# Antibody Fv mutations against a Methanocella rhodanese-like protein

The target is the rhodanese-like domain-containing protein from Methanocella sp. CWC-04.

Target sequence (residues unprefixed): MYEQKLRSINTNQLRDRLNRKDKPHLLIDVREVEAFDKGHIPGAISLFDPEIMSLAKDMDKNMDIIVYATGTPTHTKMCDDAARRFMDMKFKNVWSFEEGLEGWINAGNRVDRSERRMT

Starting Fv (heavy chain H: and light chain L:, each numbered sequentially): VH: DVQLVESGGGLVQPGGSRKLSCAASGFLFKISDMHWVRQAPEKGLEWVAYIEYARNKKYYADTVKGRFTISRDNPKNTLFLQMTSLRSEDTAMYYCARFPDLEVGNIGSDAVWGAGTTVTVSS VL: DIQLTQSPASLAVSLGQRVTISCRASESLEFNDKIQLQWYQQKPGQPPKLLIYAASTLESGVPARFSGSGSGTDFSLNIHPVEEDDIAMYFCQQTADVKSTFGGGTKLEIK

Computed backbone of the complex, before any changes:
Amino acid sequence: MYEQKLRSINTNQLRDRLNRKDKPHLLIDVREVEAFDKGHIPGAISLFDPEIMSLAKDMDKNMDIIVYATGTPTHTKMCDDAARRFMDMKFKNVWSFEEGLEGWINAGNRVDRSERRMT
Amino acid sequence: DVQLVESGGGLVQPGGSRKLSCAASGFLFKISDMHWVRQAPEKGLEWVAYIEYARNKKYYADTVKGRFTISRDNPKNTLFLQMTSLRSEDTAMYYCARFPDLEVGNIGSDAVWGAGTTVTVSS
Amino acid sequence: DIQLTQSPASLAVSLGQRVTISCRASESLEFNDKIQLQWYQQKPGQPPKLLIYAASTLESGVPARFSGSGSGTDFSLNIHPVEEDDIAMYFCQQTADVKSTFGGGTKLEIK
Repeated sequence: MYEQKLRSINTNQLRDRLNRKDKPHLLIDVREVEAFDKGHIPGAISLFDPEIMSLAKDMDKNMDIIVYATGTPTHTKMCDDAARRFMDMKFKNVWSFEEGLEGWINAGNRVDRSERRMT
Repeated sequence: DVQLVESGGGLVQPGGSRKLSCAASGFLFKISDMHWVRQAPEKGLEWVAYIEYARNKKYYADTVKGRFTISRDNPKNTLFLQMTSLRSEDTAMYYCARFPDLEVGNIGSDAVWGAGTTVTVSS
Repeated sequence: DIQLTQSPASLAVSLGQRVTISCRASESLEFNDKIQLQWYQQKPGQPPKLLIYAASTLESGVPARFSGSGSGTDFSLNIHPVEEDDIAMYFCQQTADVKSTFGGGTKLEIK
């Protein structure tokens, strides 16, 4: 049995991909939810642990899945491990954005926040 | 196929309690923020409560804070509203809803509303 | 809390005419560079139906005679030409605040 090769995507490819409205995709932030609230890539959803990631098992397997974390070497392994979990759930198109949120910001791209007015 | 079905309404006396349920199907409930909205007879829409999917943080309208509790059971795709200390002004049709999420990509962007369940608070 | 003020409260128009419904917010509805304002249609005995999101984006399956516009705190729903099926209540909604709110509603009738 051949090992399934993990695909990666760089910041420019990701930005172009997110501007494609004709392809279904799910951009997944695997950092802690508090970090997500303070800043995340526009359009991302927070799926921060394996149990919550498994909630995606009933999704359309043709969805493009793109996973990211902070972009540090330690978080790159966490990001790649999360991407492999989606591959194990039989998603056909899974990418790891290893440059992460730091790479996204360093390239001059916008972030969104979830922290709205709370009173 | 996309559906929200409320239940648990009915007649209740002032000061009483009721627990509403909302069964979800046909969409990604487990990764959706969910809301309760009510509408008194012949009146407008009033947002009641909201629960996040990611950390189950809960938010309430001032008119119900301290009396109502929103909760969810993700394995069962079910949303709840526990109501206590009910008053006549709580009489309404109660809807569970998913609002349009402008922050998420092409998944979970659609609005979903149930048909509602009526709570009548009367002596 | 963000207050939404709709006007008019009700109106009656002839078939084929143009209707404009106003929604004013007590503060800006912009969050993450998106306008957090929706328009809903509600017919008797039914839940609200989404027409417009992000102030001006038409929901899938909604006829092109509906349109939305506005920015900052002033928003409008336009219906042209008005058809019999458009007899309903119309509500604006903001989702810029955690505590979402709705406008008071506008009843549309046909003369």

Every structure and binding outcome described here is computed rather than measured.

## H:Lys57→Phe + L:Asn32→Trp + L:Lys99→Leu

L:Asn32 in CDR-L1 rests against Asp112 and hydrogen-bonds to the Arg113 backbone. L:Lys99 in CDR-L3 grazes Thr119, while H:Lys57 in CDR-H2 has no consistent partner. With these mutations, the predicted complex seems far more loosely bound, and the starting design remains the baseline.

No reliable pose emerges. Tryptophan may be too bulky for the asparagine's polar site, but its effect cannot be separated from the others.

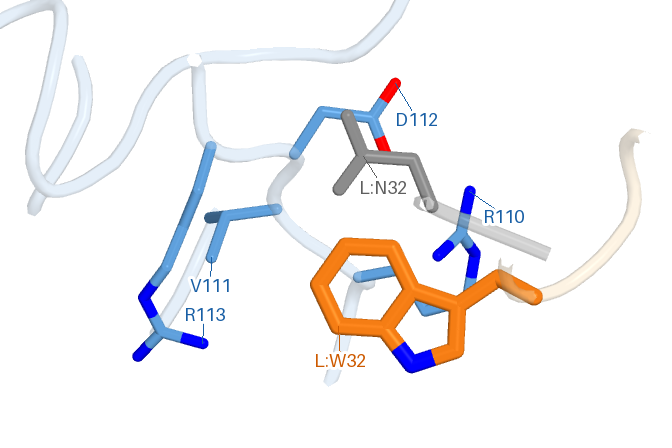
L:Asn32→Trp overlaid on the earlier pose near Asp112 and Arg113, with the old side chain gray, the new one orange and target residues blue. Here and below, any dashes link polar atoms that lie close in one sampled model; the text goes by what most predictions agree on, which may be fewer bonds.

## H:Ile31→Pro + H:Arg55→Tyr + L:Val98→Pro

H:Ile31 in CDR-H1 contacts Ile45, and H:Arg55 in CDR-H2 lies against Val33 and forms a salt bridge with Asp37. L:Val98 in CDR-L3 touches Arg116 and Met118 and pairs backbones with Arg117. With these mutations in place, the binder is predicted to fall far below the baseline.

The candidate cannot be placed with confidence. Tyrosine lacks the charge for a salt bridge, and proline restricts the backbone and removes its amide hydrogen, so any of the three could be responsible.

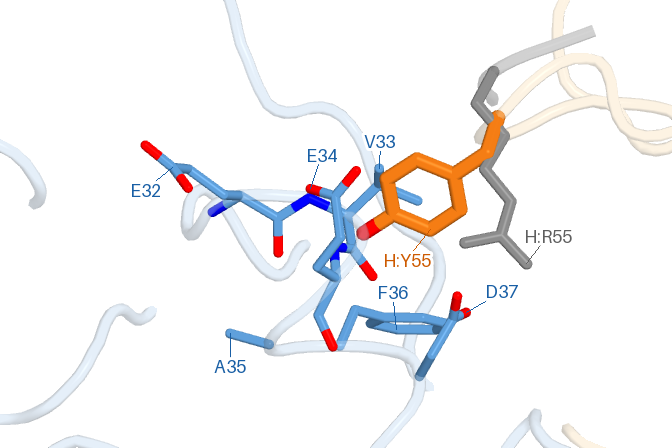
H:Arg55→Tyr overlaid on the earlier pose, beside Val33, Glu34 and Asp37.

## H:Lys30→Tyr

H:Lys30 in CDR-H1 leans on Leu55, in a target helix. As modelled, tyrosine here is a gain for binding, and this candidate becomes the baseline.

The tyrosine covers Leu55 and Ala56 and hydrogen-bonds to the Ala56 backbone. An aromatic ring probably suits this nonpolar patch better than a flexible, charged chain. Elsewhere, L:Asp97 gains a hydrogen bond to Thr119.

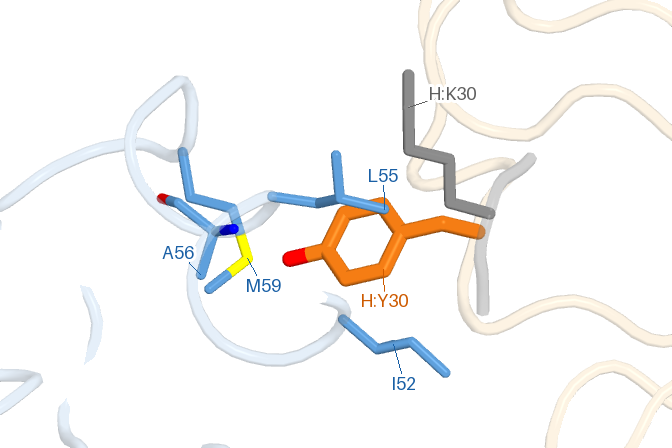
H:Lys30→Tyr with Ile52, Leu55, Ala56 and Met59.

## H:Tyr53→Gln + H:Tyr59→Glu

In CDR-H2, H:Tyr53 hydrogen-bonds to the Ser46 backbone and H:Tyr59 sits against Met118. The predictions suggest that this candidate binds less strongly than the baseline.

H:Gln53 only brushes Ser46, H:Glu59 finds no lasting contact, and L:Asp1 and L:Asp97 lose their hydrogen bonds to Thr119. Removing either ring could account for the decline.

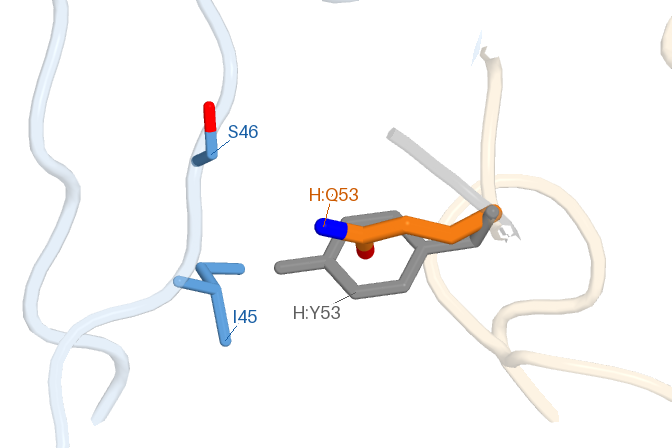
H:Tyr53→Gln beside Ile45 and Ser46.

## H:Tyr30→Ser + H:Tyr53→Gln

H:Tyr30 engages Leu55 and Ala56, and H:Tyr53 bonds to the Ser46 backbone. Status of this pair: predicted affinity diminished versus the baseline.

H:Ser30 merely skims Glu51, Ser54 and Leu55, and H:Gln53 hardly reaches Glu51. H:Leu28 and H:Ile31 now meet Leu55, and H:Asn74 hydrogen-bonds to Glu51, but this apparently cannot make up for the missing tyrosines.

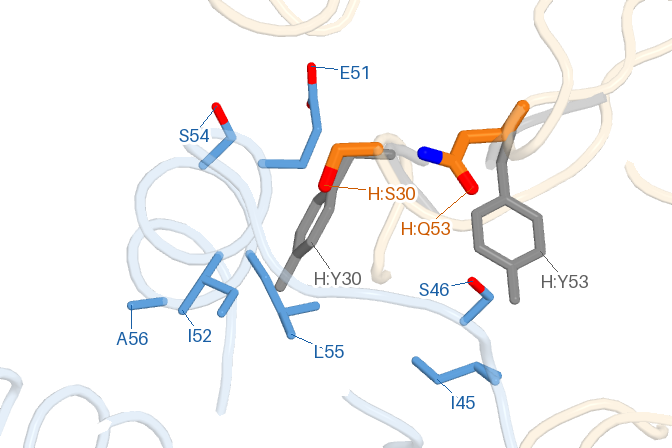
H:Tyr30→Ser + H:Tyr53→Gln with Ser46, Glu51, Leu55 and Ala56.

## L:Asp97→Ser

L:Asp97 in CDR-L3 hydrogen-bonds to Thr119, the last residue of the target sequence. On evaluation, the serine candidate is expected to bind about as strongly as the baseline, which stays unchanged.

Serine bonds to the Thr119 backbone, while L:Asp1 loses its own bond to that residue. The negative charge at L:97 thus looks dispensable.

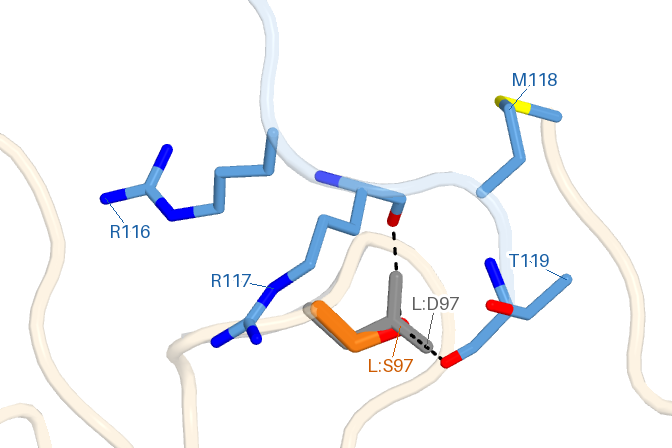
L:Asp97→Ser beside the target stretch from Arg116 to Thr119.

## H:Tyr53→Gln + L:Phe31→Gln + L:Asp97→Asn

L:Phe31 in CDR-L1 lies along Ser114, Glu115 and Arg116, while H:Tyr53 and L:Asp97 bond to Ser46 and Thr119 respectively. With these mutations, the modelled complex seems more loosely bound.

L:Gln31 hydrogen-bonds to the Glu115 backbone and L:Asn97 to that of Arg117, but H:Gln53 only grazes Ile52. The bonds from H:Tyr30 to Ala56 and from L:Thr95 to Arg116 disappear. H:Tyr53→Gln is a plausible cause, since every candidate carrying it falls back, although none tests it alone.

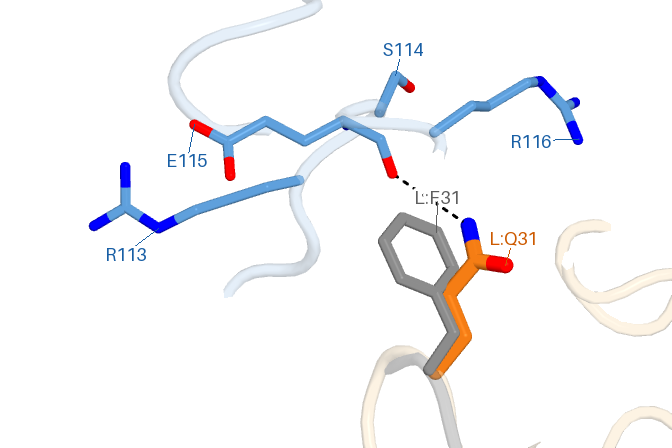
L:Phe31→Gln with Ser114, Glu115 and Arg116.

## H:Tyr53→Trp

This mutation keeps an aromatic side chain where H:Tyr53 bonds to the Ser46 backbone, but enlarges it and removes the hydroxyl. With tryptophan in place, the binder is predicted to underperform the baseline by a wide margin.

The indole settles against Ile45, Leu47 and Met59, and the pose shifts. H:Leu28 leaves Met59, H:Ile31 leaves Ile45, and H:Tyr30 loses its bond to Ala56. The larger ring seems to win its own contacts at the expense of CDR-H1.

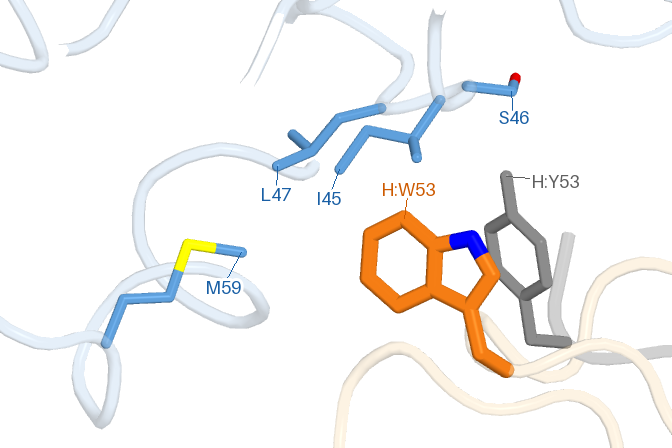
H:Tyr53→Trp among Ile45, Ser46, Leu47 and Met59.

## L:Phe31→Ile

A branched aliphatic side chain replaces the L:Phe31 ring that spans Ser114 to Arg116. It seems from the prediction that this candidate binds about as strongly as the baseline, and it is not carried forward.

Isoleucine makes only glancing contact with Arg116. The L:Asp33 salt bridge to Arg110 and the L:Asp1 bond to Thr119 also go, suggesting that neither these nor the ring are essential.

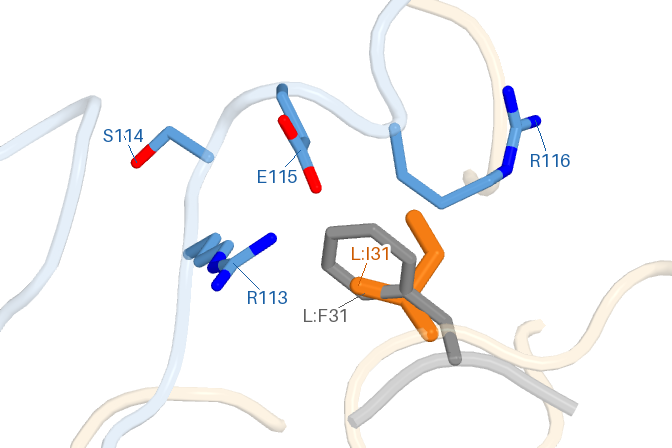
L:Phe31→Ile beside the target stretch from Arg113 to Arg116.

## H:Tyr53→Ser + H:Glu103→Asn

H:Glu103 in CDR-H3 sits near the similarly charged Asp112, and H:Tyr53 holds the Ser46 backbone. Status of these mutations: computed affinity lower than the baseline's.

H:Asn103 removes the like-charge pairing and makes a backbone hydrogen bond with Gly43, but H:Ser53 has no stable contact. Any electrostatic relief is probably outweighed by losing the tyrosine.

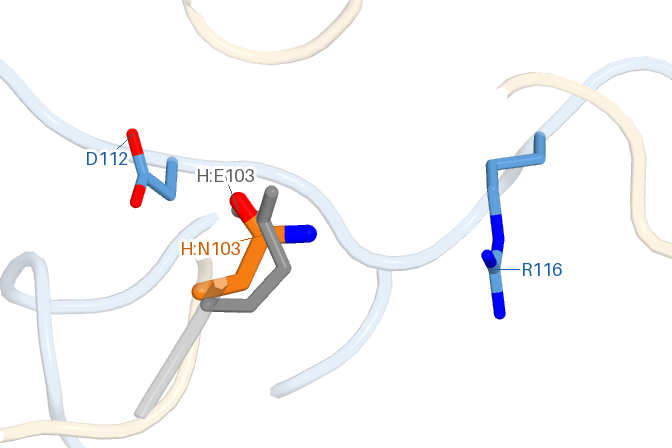
H:Glu103→Asn with Asp112 and Arg116.

## L:Ala96→Gln

L:Ala96 in CDR-L3 is only just in contact with Arg116. Once evaluated, the glutamine candidate is predicted to bind about as well as the baseline, which is kept.

The longer side chain still only brushes Arg116, so it appears to add nothing useful. Contacts from L:Phe31 to Glu115 and from L:Val98 to Met118 drop out without evident cost.

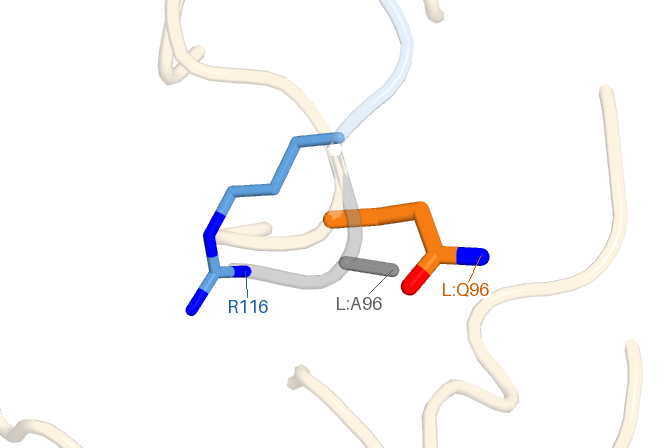
L:Ala96→Gln next to Arg116.

## L:Asn32→Tyr + L:Ala96→Tyr

Tyrosines replace L:Asn32, which engages Asp112 and the Arg113 backbone, and L:Ala96, at the edge of Arg116. With this pair, the computed complex seems much more loosely bound.

There is no dependable pose to inspect. As with tryptophan earlier, a large ring at L:32 may crowd a small polar site, though the ring at L:96 could equally be responsible.

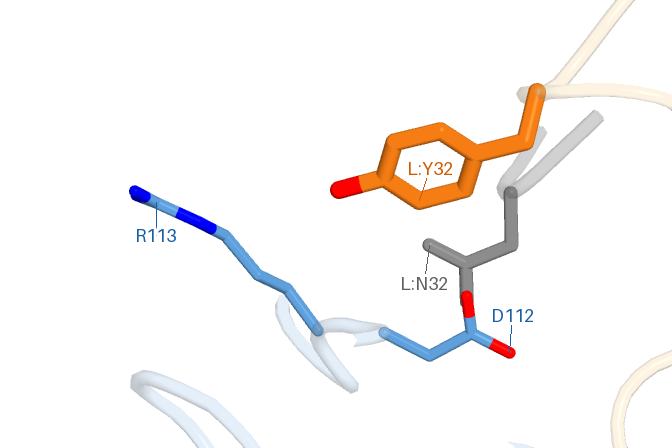
L:Asn32→Tyr with Asp112 and Arg113.

## H:Tyr30→Arg + H:Val104→Phe + L:Ala96→Phe

H:Tyr30 covers Leu55 and Ala56, H:Val104 in CDR-H3 rests on Ile45, and L:Ala96 grazes Arg116. With these mutations in place, the binder is expected to trail the baseline badly.

Its placement on the target is uncertain. Returning a charge to the nonpolar patch may hurt, and either phenylalanine may overfill its site, but no single cause is isolated.

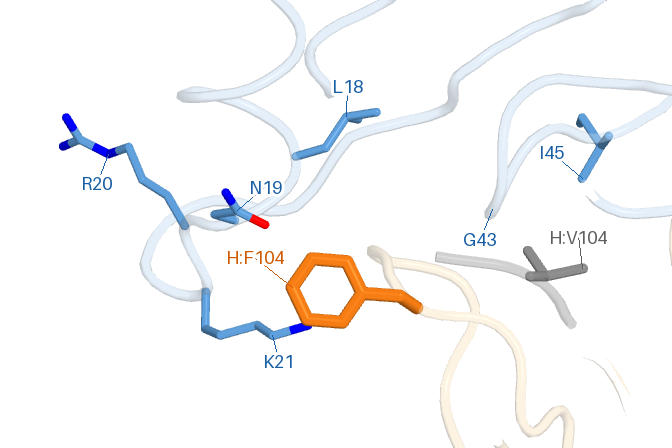
H:Val104→Phe overlaid on the earlier pose, near Arg20, Gly43 and Ile45.

## H:Asn106→Tyr

H:Asn106 in CDR-H3 hydrogen-bonds to the backbones of Lys23 and His25 and to the His25 side chain. As modelled, tyrosine here is a non-event for binding, and the baseline stands.

The ring lies against His25 and the hydrogen bonds are gone. Either the packing compensates, or those bonds contribute little overall.

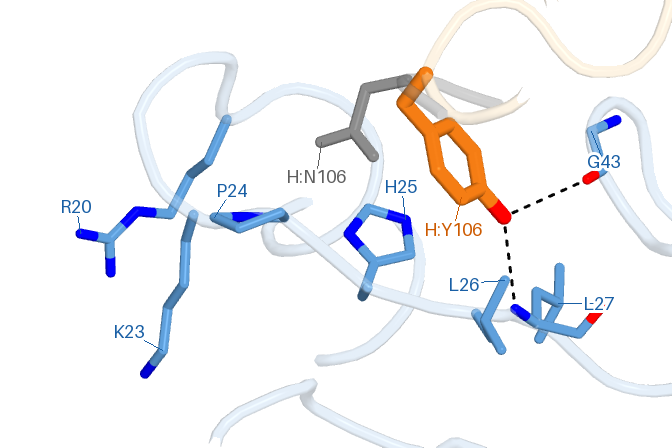
H:Asn106→Tyr with Lys23, Pro24 and His25.

## H:Tyr30→Phe + L:Thr95→Ser

H:Tyr30 sits on Leu55 and Ala56 and bonds to the latter's backbone, while L:Thr95 in CDR-L3 has a backbone hydrogen bond to Arg116. The predictions suggest that this candidate binds far more strongly than the baseline, which it replaces.

H:Phe30 gives up the hydrogen bond but touches Met59 as well as Leu55 and Ala56, and framework residue H:Asn74 also meets Leu55. L:Ser95 has no persistent contact in this model. Fuller burial of the nonpolar patch is a likely explanation, although neither mutation is tested separately.

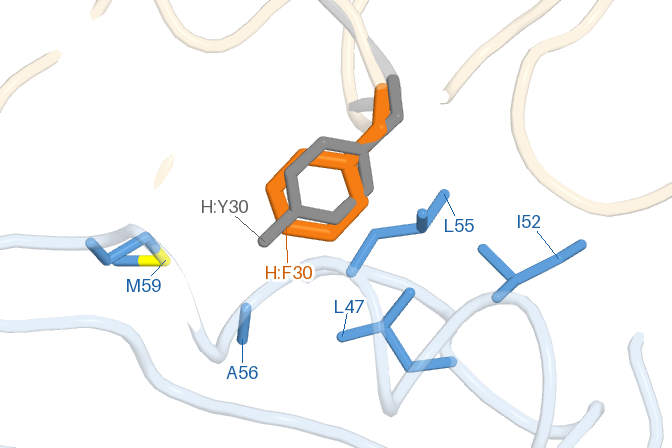
H:Tyr30→Phe with Leu55, Ala56 and Met59.

## L:Phe31→Leu + L:Asp97→Met + L:Val98→Ile

In the new baseline, L:Phe31 lies along Arg113 to Glu115, L:Asp97 skims Arg117 and L:Val98 contacts Arg116. Status of this combination: predicted affinity improved, making it the baseline.

L:Leu31 meets Arg116, and L:Met97 rests against Arg117 and Thr119. L:Ile98 spans Arg116 to Met118 and pairs backbones with Arg117. L:Lys99 adds packing and backbone pairing with Met118, and H:Ile107 reaches Leu26. Together, the nonpolar side chains may seat the target's tail more snugly along CDR-L3, since even arginine offers an aliphatic stem to pack against.

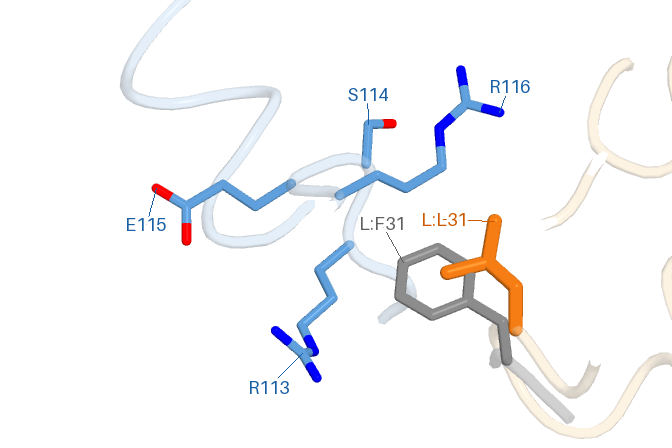
L:Phe31→Leu beside Arg113, Ser114, Glu115 and Arg116.

## H:Asn106→Thr

H:Asn106 now touches Pro24 and His25 and hydrogen-bonds to the His25 side chain and the backbones of Arg20, Lys23 and His25. On evaluation, the threonine candidate is predicted to bind about as strongly as the baseline, and it is not adopted.

Threonine scarcely reaches His25. H:Gly105 loses its bond to Gly43 and H:Ile107 leaves Leu26, while H:Glu103 gains a hydrogen bond to His40. The contacts do not readily explain why so much is lost so cheaply.

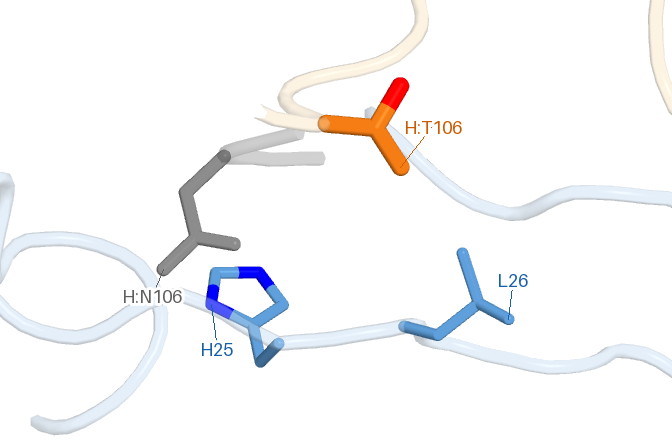
H:Asn106→Thr near His25 and Leu26, with the earlier binder overlaid on the new pose.

## The best design and what the predictions favor

The best design carries H:Lys30→Phe + L:Phe31→Leu + L:Thr95→Ser + L:Asp97→Met + L:Val98→Ile. It is predicted to bind far better than the starting Fv, with a confidently modelled interface.

Its sequence: VH: DVQLVESGGGLVQPGGSRKLSCAASGFLFFISDMHWVRQAPEKGLEWVAYIEYARNKKYYADTVKGRFTISRDNPKNTLFLQMTSLRSEDTAMYYCARFPDLEVGNIGSDAVWGAGTTVTVSS VL: DIQLTQSPASLAVSLGQRVTISCRASESLELNDKIQLQWYQQKPGQPPKLLIYAASTLESGVPARFSGSGSGTDFSLNIHPVEEDDIAMYFCQQSAMIKSTFGGGTKLEIK

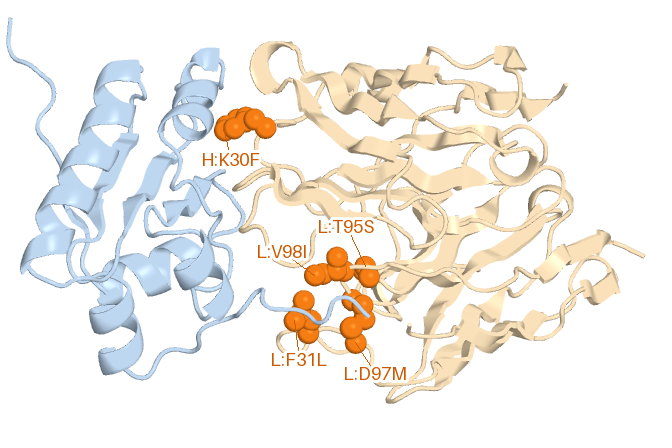
The whole final complex, with the target pale blue, the binder pale orange and side chains that differ from the start as orange spheres.

On the heavy chain, the predictions favor an aromatic ring at H:30 against Leu55, Ala56 and Met59. Tyrosine helps by itself, and phenylalanine does better still in the company of L:Ser95. They also favor keeping H:Tyr53, whose size and hydroxyl seem matched to the Ser46 backbone: every candidate with glutamine, serine or tryptophan there fares worse.

On the light chain, they favor nonpolar side chains at L:31, L:97 and L:98, taken as a set, along the target's tail from Arg116 to Thr119, with the CDR-L3 backbone free to hydrogen-bond to it. H:106 tolerates tyrosine or threonine despite the asparagine's rich contacts, so a well-connected residue is not necessarily an essential one.

More tentatively, they favor keeping H:Ile31 and H:Val104 on Ile45, the positive H:Arg55 beside Glu34 and Asp37, and the small, polar L:Asn32 by Asp112 and Arg113. They discourage large rings at L:32, L:96 and H:104 and proline at H:31 and L:98, although each of these appears only alongside other mutations.